# Reading an Interface: A Nanobody on an Acyl Dehydratase

Our target was an acyl dehydratase from Sulfobacillus, possibly just one domain of it. The binder was a nanobody, and both chains are numbered sequentially as shown.

Target sequence: MFDRNFESFNVGDTYISSSRTIRPEDIDIFAEWSGDHYPLHTDETYAKSTRYGERILHGLGTLSISFGLIPLKAPEVIALYGLDHVRFLRPVTIGMAIHVRLVCTNLRHHEQGGIVQVHMTTEDHDGNPLMSAEITMLMRRQS

Starting nanobody: QVQLQESGGGLVQPGGSLRLSCAASGTLVSDDLMGWYRQAPGKERELVASINVDGNTGYAESVEGRFTISRDNVKNTLYLQMNSLKPEDTAMYYCRDLDTGSWGQGTQVTVSS

The two are predicted to dock like this:
Amino acid sequence: MFDRNFESFNVGDTYISSSRTIRPEDIDIFAEWSGDHYPLHTDETYAKSTRYGERILHGLGTLSISFGLIPLKAPEVIALYGLDHVRFLRPVTIGMAIHVRLVCTNLRHHEQGGIVQVHMTTEDHDGNPLMSAEITMLMRRQS
Amino acid sequence: QVQLQESGGGLVQPGGSLRLSCAASGTLVSDDLMGWYRQAPGKERELVASINVDGNTGYAESVEGRFTISRDNVKNTLYLQMNSLKPEDTAMYYCRDLDTGSWGQGTQVTVSS
């Protein structure tokens, strides 16, 4: 999706990523790296006692993995300009295969490049939404 | 449970206008990224207009300048004003809440003389 210059984008452009299966190590790595050791993610006994019934991936872990499924190309990407309206819709559990679906929703000029806004949905294997966000990327203009 | 109900489709002559409505329940049109999609026969659904929480709008090139997305937060209703309609605009039109992934049932727009 973010592998071309600003002028090549159209509202309505779509991208569907490859799938990634969530492993226990993904949760453990995110907890260690981020410092978020809340027991819902890290303690099987505690998580079993909750309405979720098992350990779930951190919402921000899902966001991070989801962004990693999107192709980015230097030097076309100048910066991640913003994330807005992030929703965590369903729990993400060990063994789930997830992928992202993008649609370009808005394009506008910026002093430093072109603003490309896309709506990201992270989906399970059946296409059920797990999270959504609006991504704003600052993209290089064709010079 | 999100429910979206479109209305306002119909048969119209080229150059005419229609206003589509999408009544929402189980969600607020003010709180989510909302959009209108269309599906012509033999084609996939395509996004034609979007409006985000801040009121920023985006339009597909094929409809820009002719279509206007808006919402009424009191009535919890999304609108698509379609002007200068062309035969190429003939499609089933769907309201979508992009954050929840919910779709309406669709309303048919047919542009023919």
């Amino acid at each position: 999706m973010f592998d071309r210059n600003f002028e090549s984008f159209n509202v309505g452009d779509t991208y569907i990523s490859s799938s990634r299966t969530i492993r226990p190590e993904d949760i453990d790595i995110f907890a260690e790296w981020s410092g978020d050791h809340y027991p819902l993610h890290t303690d099987e006994t505690y998580a079993k006692s909750t309405r979720y019934g098992e350990r779930i991936l951190h919402g921000l872990g899902t966001l991070s993995i989801s962004f990693g499924l999107i192709p980015l190309k230097a030097p076309e990407v100048i910066a991640l300009y913003g994330l807005d309206h992030v929703r965590f819709l369903r729990p993400v559990t060990i063994g789930m295969a997830i992928h992202v679906r993008l649609v370009c929703t808005n394009l506008r000029h910026h002093e430093q490049g072109g603003i490309v806004q896309v709506h990201m949905t992270t989906e399970d294997h059946d296409g059920n939404p797990l999270m959504s966000a609006e991504i704003t990327m600052l993209m290089r203009r064709q010079s | 449970q999100v429910q979206l109900q479109e209305s306002g489709g119909g048969l119209v002559q080229p150059g005419g206008s229609l206003r589509l409505s999408c009544a929402a329940s189980g969600t607020l049109v003010s709180d989510d990224l909302m959009g209108w999609y269309r599906q012509a026969p033999g084609k996939e659904r395509e996004l034609v207009a979007s409006i985000n929480v801040d009121g920023n709008t985006g339009y597909a090139e094929s409809v820009e300048g002719r279509f206007t997305i808006s919402r009424d937060n009191v009535k919890n209703t999304l609108y698509l004003q379609m002007n200068s309609l062309k035969p190429e605009d003939t499609a089933m039109y769907y309201c979508r809440d992009l954050d929840t992934g919910s779709w309406g049932q669709g309303t048919q727009v047919t542009v023919s003389s």

No assay was run: the structures are computed, and every effect on binding is a model's prediction, not a measurement.

In the starting pose, the binder's D31 and L98 made backbone hydrogen bonds to the target's H85 and H119, respectively. L33 and L98 packed against H119, V53 against H85, and L47 against V103 and T105. The S50 side chain hydrogen-bonded to the backbone of T105, and N52 hydrogen-bonded to E134. D99 bonded to H85 and H119 through its side chain and to S132 through its backbone.

## 1. D54K + L98F

The first round paired two changes. The binder's D54 had no steady partner on the target, while L98 packed on H119 and held it with a backbone hydrogen bond.

Modeling suggested that, upon D54K + L98F, the binder gained affinity for the target, so this became the current lead. K54 formed a salt bridge with the target's D84, and F98 packed on both T105 and H119, although L47 let go of V103. The opposite charges of K54 and D84 probably helped, but the round can't separate the two changes.

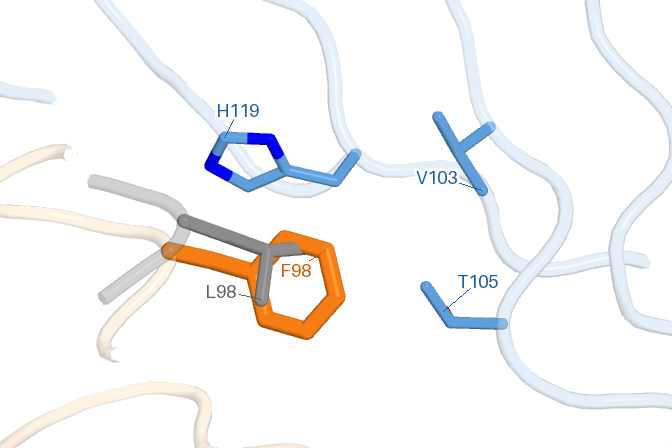
L98F in close-up, with the old side chain gray, the new one orange, and target residues V103, T105 and H119 blue. In every panel, a dashed line is a polar contact in that particular model; only those that persist from model to model count as bonds in the text.

## 2. S50R + N56R

Next came two arginines. S50 hydrogen-bonded to the backbone of T105 and packed on it; N56 only grazed N106, R108 and Q117.

The short version for S50R + N56R: likely much worse binding. The current lead stayed. The model found no reliable placement for this variant, so there are no new contacts to read. Arginine is far bulkier than serine, and poor fit at position 50 is one plausible reason.

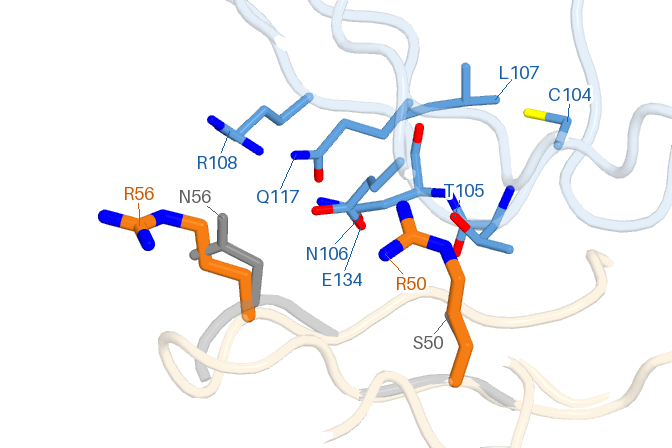
S50R and N56R, with the variant laid onto the earlier pose, near target residues T105, N106, R108, Q117 and E134.

## 3. L33P + V53A + T57D

Three changes this time. L33 packed on H119, V53 packed on H85, and T57 made only slight contact with N106.

As a variant of the current lead, L33P + V53A + T57D was predicted to be a stronger binder of the target, and all three were carried forward. P33 now packed on H85, H119 and E134. A53 kept H85 and added a backbone hydrogen bond to E134, while D57 made one to N106. In exchange, D32 lost a salt bridge with R87, and N52 lost its hydrogen bond to E134. The added contacts may outweigh those losses, but we can't rank the three changes.

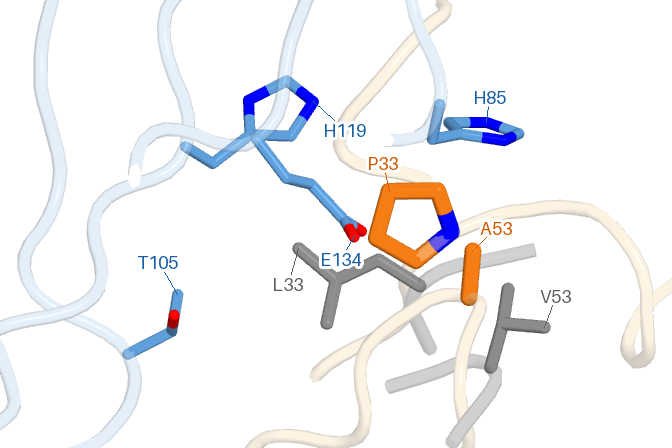
L33P and V53A, shown with target residues H85, T105, H119 and E134.

## 4. S50P + N52G + D99Y

All three positions were in contact with the target: S50 with T105, N52 packed on E134, and D99 hydrogen-bonded to H85, H119 and S132.

The S50P + N52G + D99Y variant looked like a much worse binder than the current lead, by prediction, and was dropped. No trustworthy pose emerged. Proline's side chain cannot make the hydrogen bond that S50 made, which may be part of the trouble.

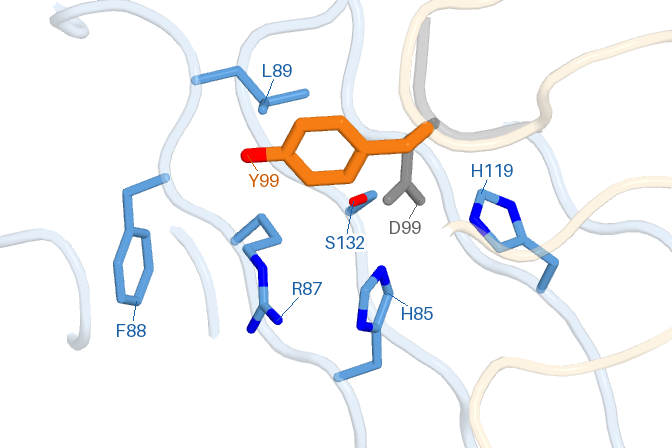
D99Y, with the variant laid onto the earlier pose, near target residues H85, R87, H119 and S132.

## 5. P33V + A53P + F98Y

P33 packed on H85, H119 and E134. A53 packed on H85 and had its backbone bond to E134. F98 covered T105 and H119.

Should P33V + A53P + F98Y have been adopted, the target would have been held far more weakly, according to the model. The current lead stood. The variant's position was too uncertain to interpret, and with three changes at once the contacts don't tell us which one did the harm.

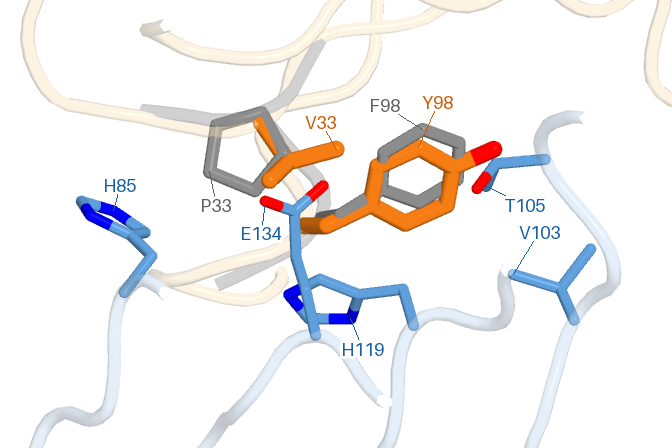
P33V and F98Y, shown with target residues H85, V103, T105, H119 and E134.

## 6. D32N + F98V

D32 sat lightly against H85, and F98 again packed on T105 and H119.

Modeling suggested that, upon D32N + F98V, the binder lost a great deal of affinity for the target, so neither change was kept. N32 did gain a hydrogen bond to H85, but V98 packed only on H119. Valine is smaller than phenylalanine, and the lost cover over T105 probably contributed.

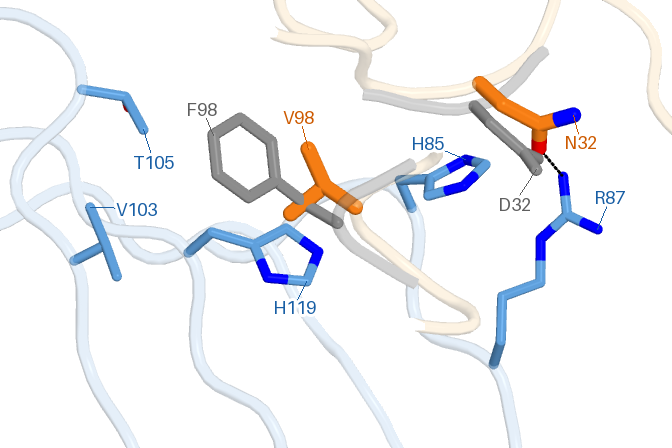
D32N and F98V, shown with target residues H85, R87, V103, T105 and H119.

## 7. K54E + G58P

K54 held D84 through a salt bridge and packing. G58 lightly touched V11, T105 and N106.

The short version for K54E + G58P: likely much worse binding. The current lead was unchanged. The model gave no dependable pose. Glutamate would put a negative charge where a positive one had faced D84, so repulsion is a reasonable inference, though G58P may share the blame.

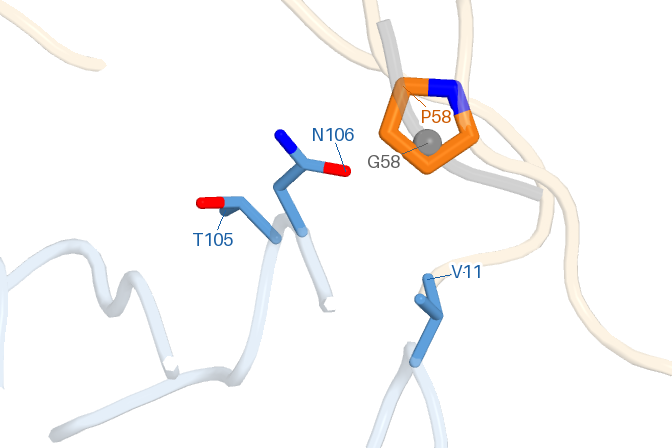
G58P, shown with target residues V11, T105 and N106.

## 8. D31N + D99N

Here two aspartates became asparagines. D31 made its backbone hydrogen bond to H85, and D99 bonded to H85, H119 and S132.

As a variant of the current lead, D31N + D99N was predicted to be a far weaker binder of the target, and it was set aside. N31 kept only a light touch on H85, and N99 kept only S132. F98 gained a backbone hydrogen bond to H119, evidently too little to compensate. Asparagine is similar in size to aspartate but carries no charge, which may matter beside histidines.

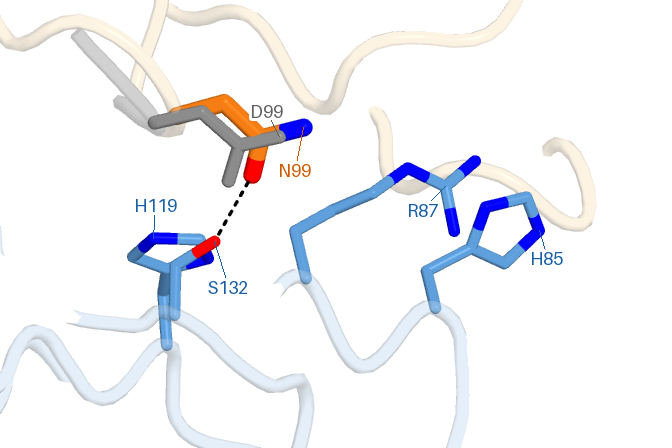
D99N, shown with target residues H85, R87, H119 and S132.

## 9. S50L + D57T

S50 still bonded to and packed on T105, and D57 made its backbone hydrogen bond to N106.

The S50L + D57T variant looked like a much worse binder than the current lead in the predictions, and the lead held. Again, no pose could be relied on. Leucine's side chain cannot hydrogen-bond, so the S50 link to T105 would be lost; that is a likely factor, not a proven one.

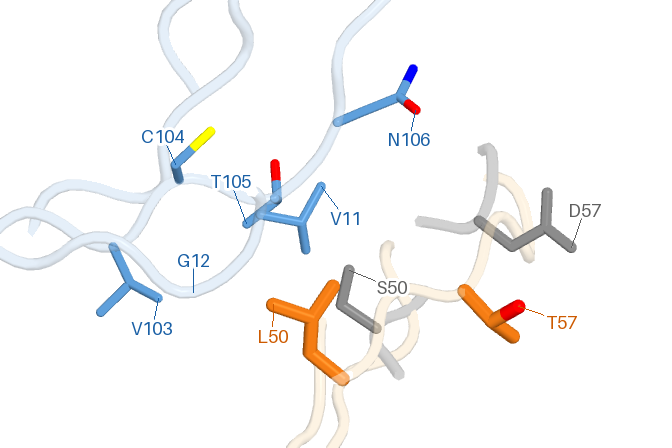
S50L and D57T, shown with target residues V11, G12, V103, T105 and N106.

## 10. P33L + D57I

P33 packed on H85, H119 and E134, and D57 used its backbone to reach N106.

Should P33L + D57I be adopted, the model said, the target would be held more tightly. Both changes went into the current lead. L33 packed on H119 alone, and I57 kept the backbone bond to N106. Nearby, L47 packed on V103 and T105, and N52 regained its hydrogen bond to E134, while S50, N52 and A53 each gave up some packing. The recovered L47 and N52 contacts may explain the gain.

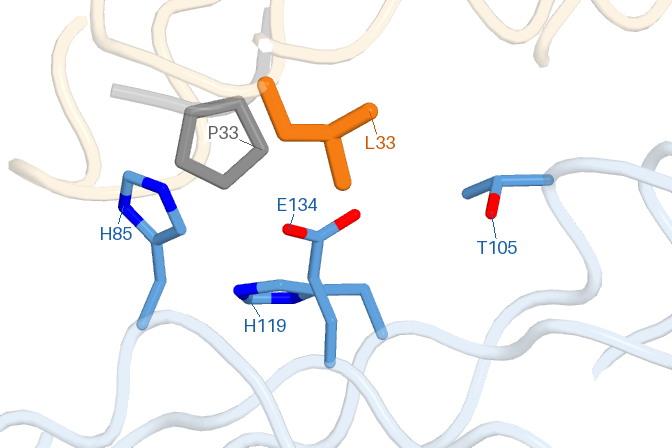
P33L, shown with target residues H85, T105, H119 and E134.

## 11. F98Y + D99P

In this lead, F98 packed on T105 and H119 and made a backbone bond to H119. D99 hydrogen-bonded to and packed on H85, and formed a salt bridge with R87.

Modeling suggested that, upon F98Y + D99P, the binder lost much of its affinity for the target, and the lead stayed put. Y98 packed on V103 and H119, without T105 or the backbone bond. P99 only packed on H85. Proline has no charge to offer R87, a probable part of the loss.

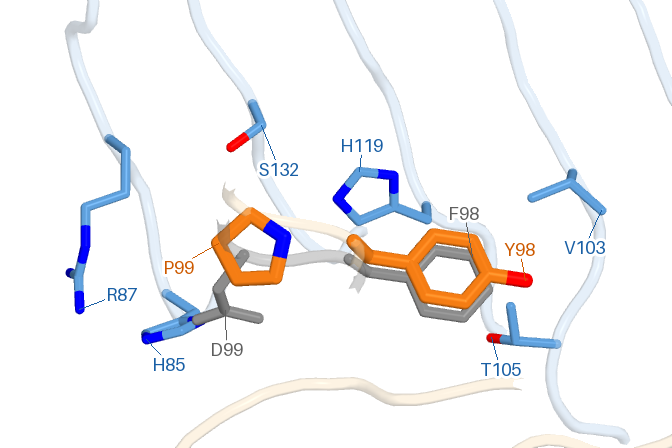
F98Y and D99P, shown with target residues H85, R87, V103, T105, H119 and S132.

## 12. D31N + S50H

D31 had its backbone bond to H85, and S50 its side-chain bond to the backbone of T105.

The short version for D31N + S50H: likely much worse binding. Neither was kept. The model could not place the variant with any assurance. Histidine is considerably larger than serine, so crowding at position 50 is a fair guess.

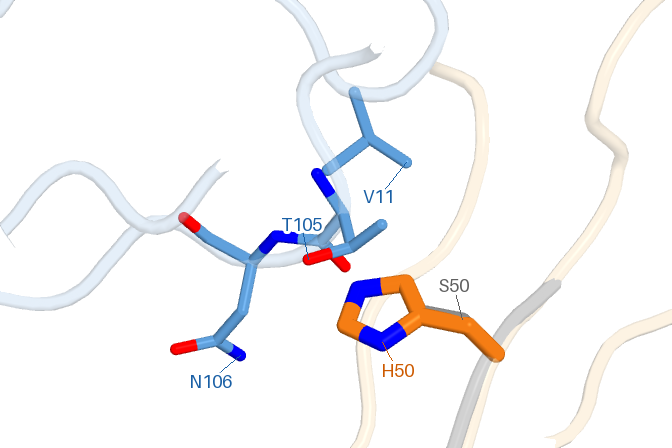
S50H, with the variant laid onto the earlier pose, near target residues V11, T105 and N106.

## 13. S50Y + D99Y

S50 held T105, and D99 engaged H85 and R87.

As a variant of the current lead, S50Y + D99Y was predicted to be a far weaker binder of the target, and the lead remained. Once more the pose was unreliable. Tyrosine at 99 lacks the negative charge that paired with R87, which may have cost binding.

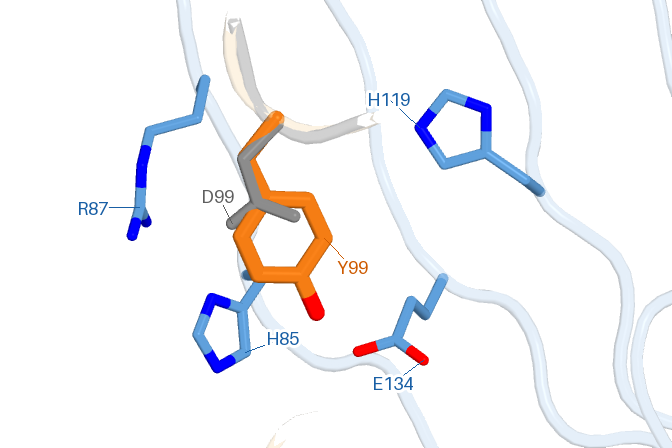
D99Y, with the variant laid onto the earlier pose, near target residues H85, R87, H119 and E134.

## 14. K54H + F98L

K54 formed its salt bridge with D84, and F98 packed on T105 and H119 alongside its backbone bond to H119.

The K54H + F98L variant looked like a worse binder than the current lead, by prediction, though the drop was plain rather than large. It was not adopted. H54 only brushed D84. L98 kept H119 by packing and backbone bond but lost T105. D32 gained a salt bridge with R87, while D99 stopped packing on H85. Histidine is less reliably charged than lysine, a likely reason for the weaker hold on D84.

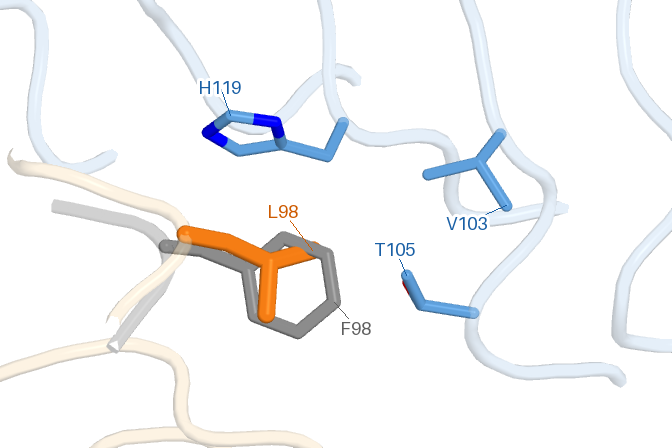
F98L, shown with target residues V103, T105 and H119.

## 15. D31N + L33H

D31 made its backbone bond to H85, and L33 packed on H119.

Should D31N + L33H have been adopted, the target would have been held far more weakly, the model indicated, so the lead was retained. The binder shifted on the target. N31 lost steady contact, and H33 packed on the target's Y46 and S49, with a hydrogen bond to S49. L47 lost V103 and T105, and I57 lost N106. Swapping a greasy leucine for a polar histidine may have favored the move.

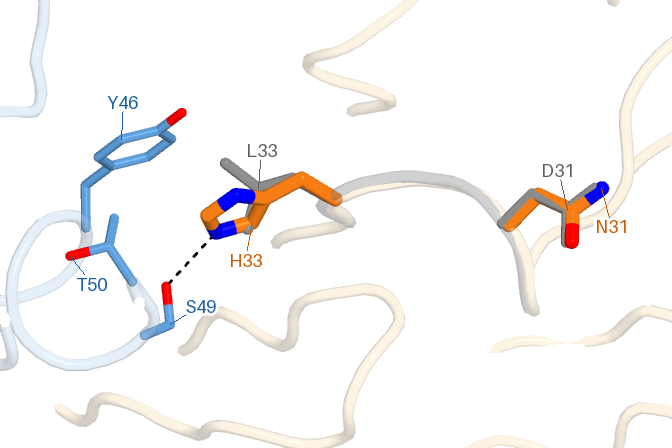
D31N and L33H, with the old binder laid onto the new pose, near target residues Y46, S49 and T50.

## Where the design ended up

The overall best was the lead from round 10. It differs from the start by V53A, D54K, T57I and L98F, with position 33 back to leucine. It is predicted to bind far better than the starting design, and its modelled interface is moderately confident.

Final nanobody: QVQLQESGGGLVQPGGSLRLSCAASGTLVSDDLMGWYRQAPGKERELVASINAKGNIGYAESVEGRFTISRDNVKNTLYLQMNSLKPEDTAMYYCRDFDTGSWGQGTQVTVSS

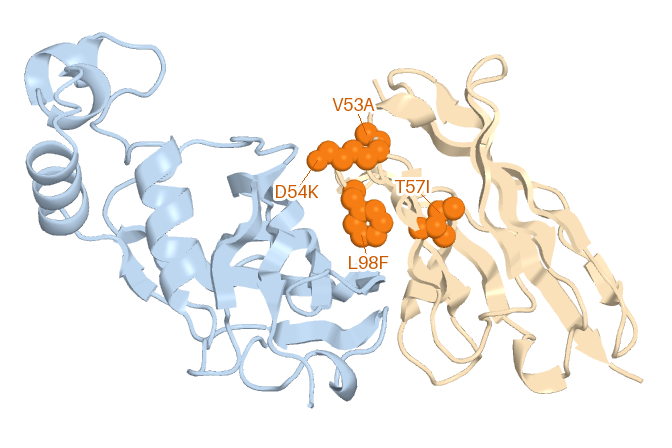
The whole final complex, with the target pale blue, the binder pale orange, and side chains that differ from the start as orange spheres.

## What this target wants from a binder

The predictions favor a small, polar serine at position 50, bonded to the backbone of T105. Arginine, proline, leucine, histidine and tyrosine all did far worse there, though always alongside other changes. They also favor an acid at 99, facing H85 and R87; asparagine, proline and tyrosine all came with large losses.

Position 54 seems to want a positive charge for D84, with lysine ahead of histidine and glutamate. Position 98 seems to want phenylalanine, covering T105 and H119. Leucine, valine and tyrosine there all featured in weaker variants.

Position 33 tolerated leucine and proline near H119, while the variants with valine or histidine fared badly. At 57, the bond to N106 comes from the backbone, and both aspartate and isoleucine kept it. L47 and N52 add support at V103, T105 and E134. Keeping D31 looks prudent, since every variant with D31N was predicted to be far worse, but its contact is through the backbone and asparagine never appeared there alone.

So the predictions advise against replacing the serine at 50, losing the charge at 99, or reversing the charge at 54. Because every round combined changes, these remain suspicions, and testing single changes would be the way to sharpen them.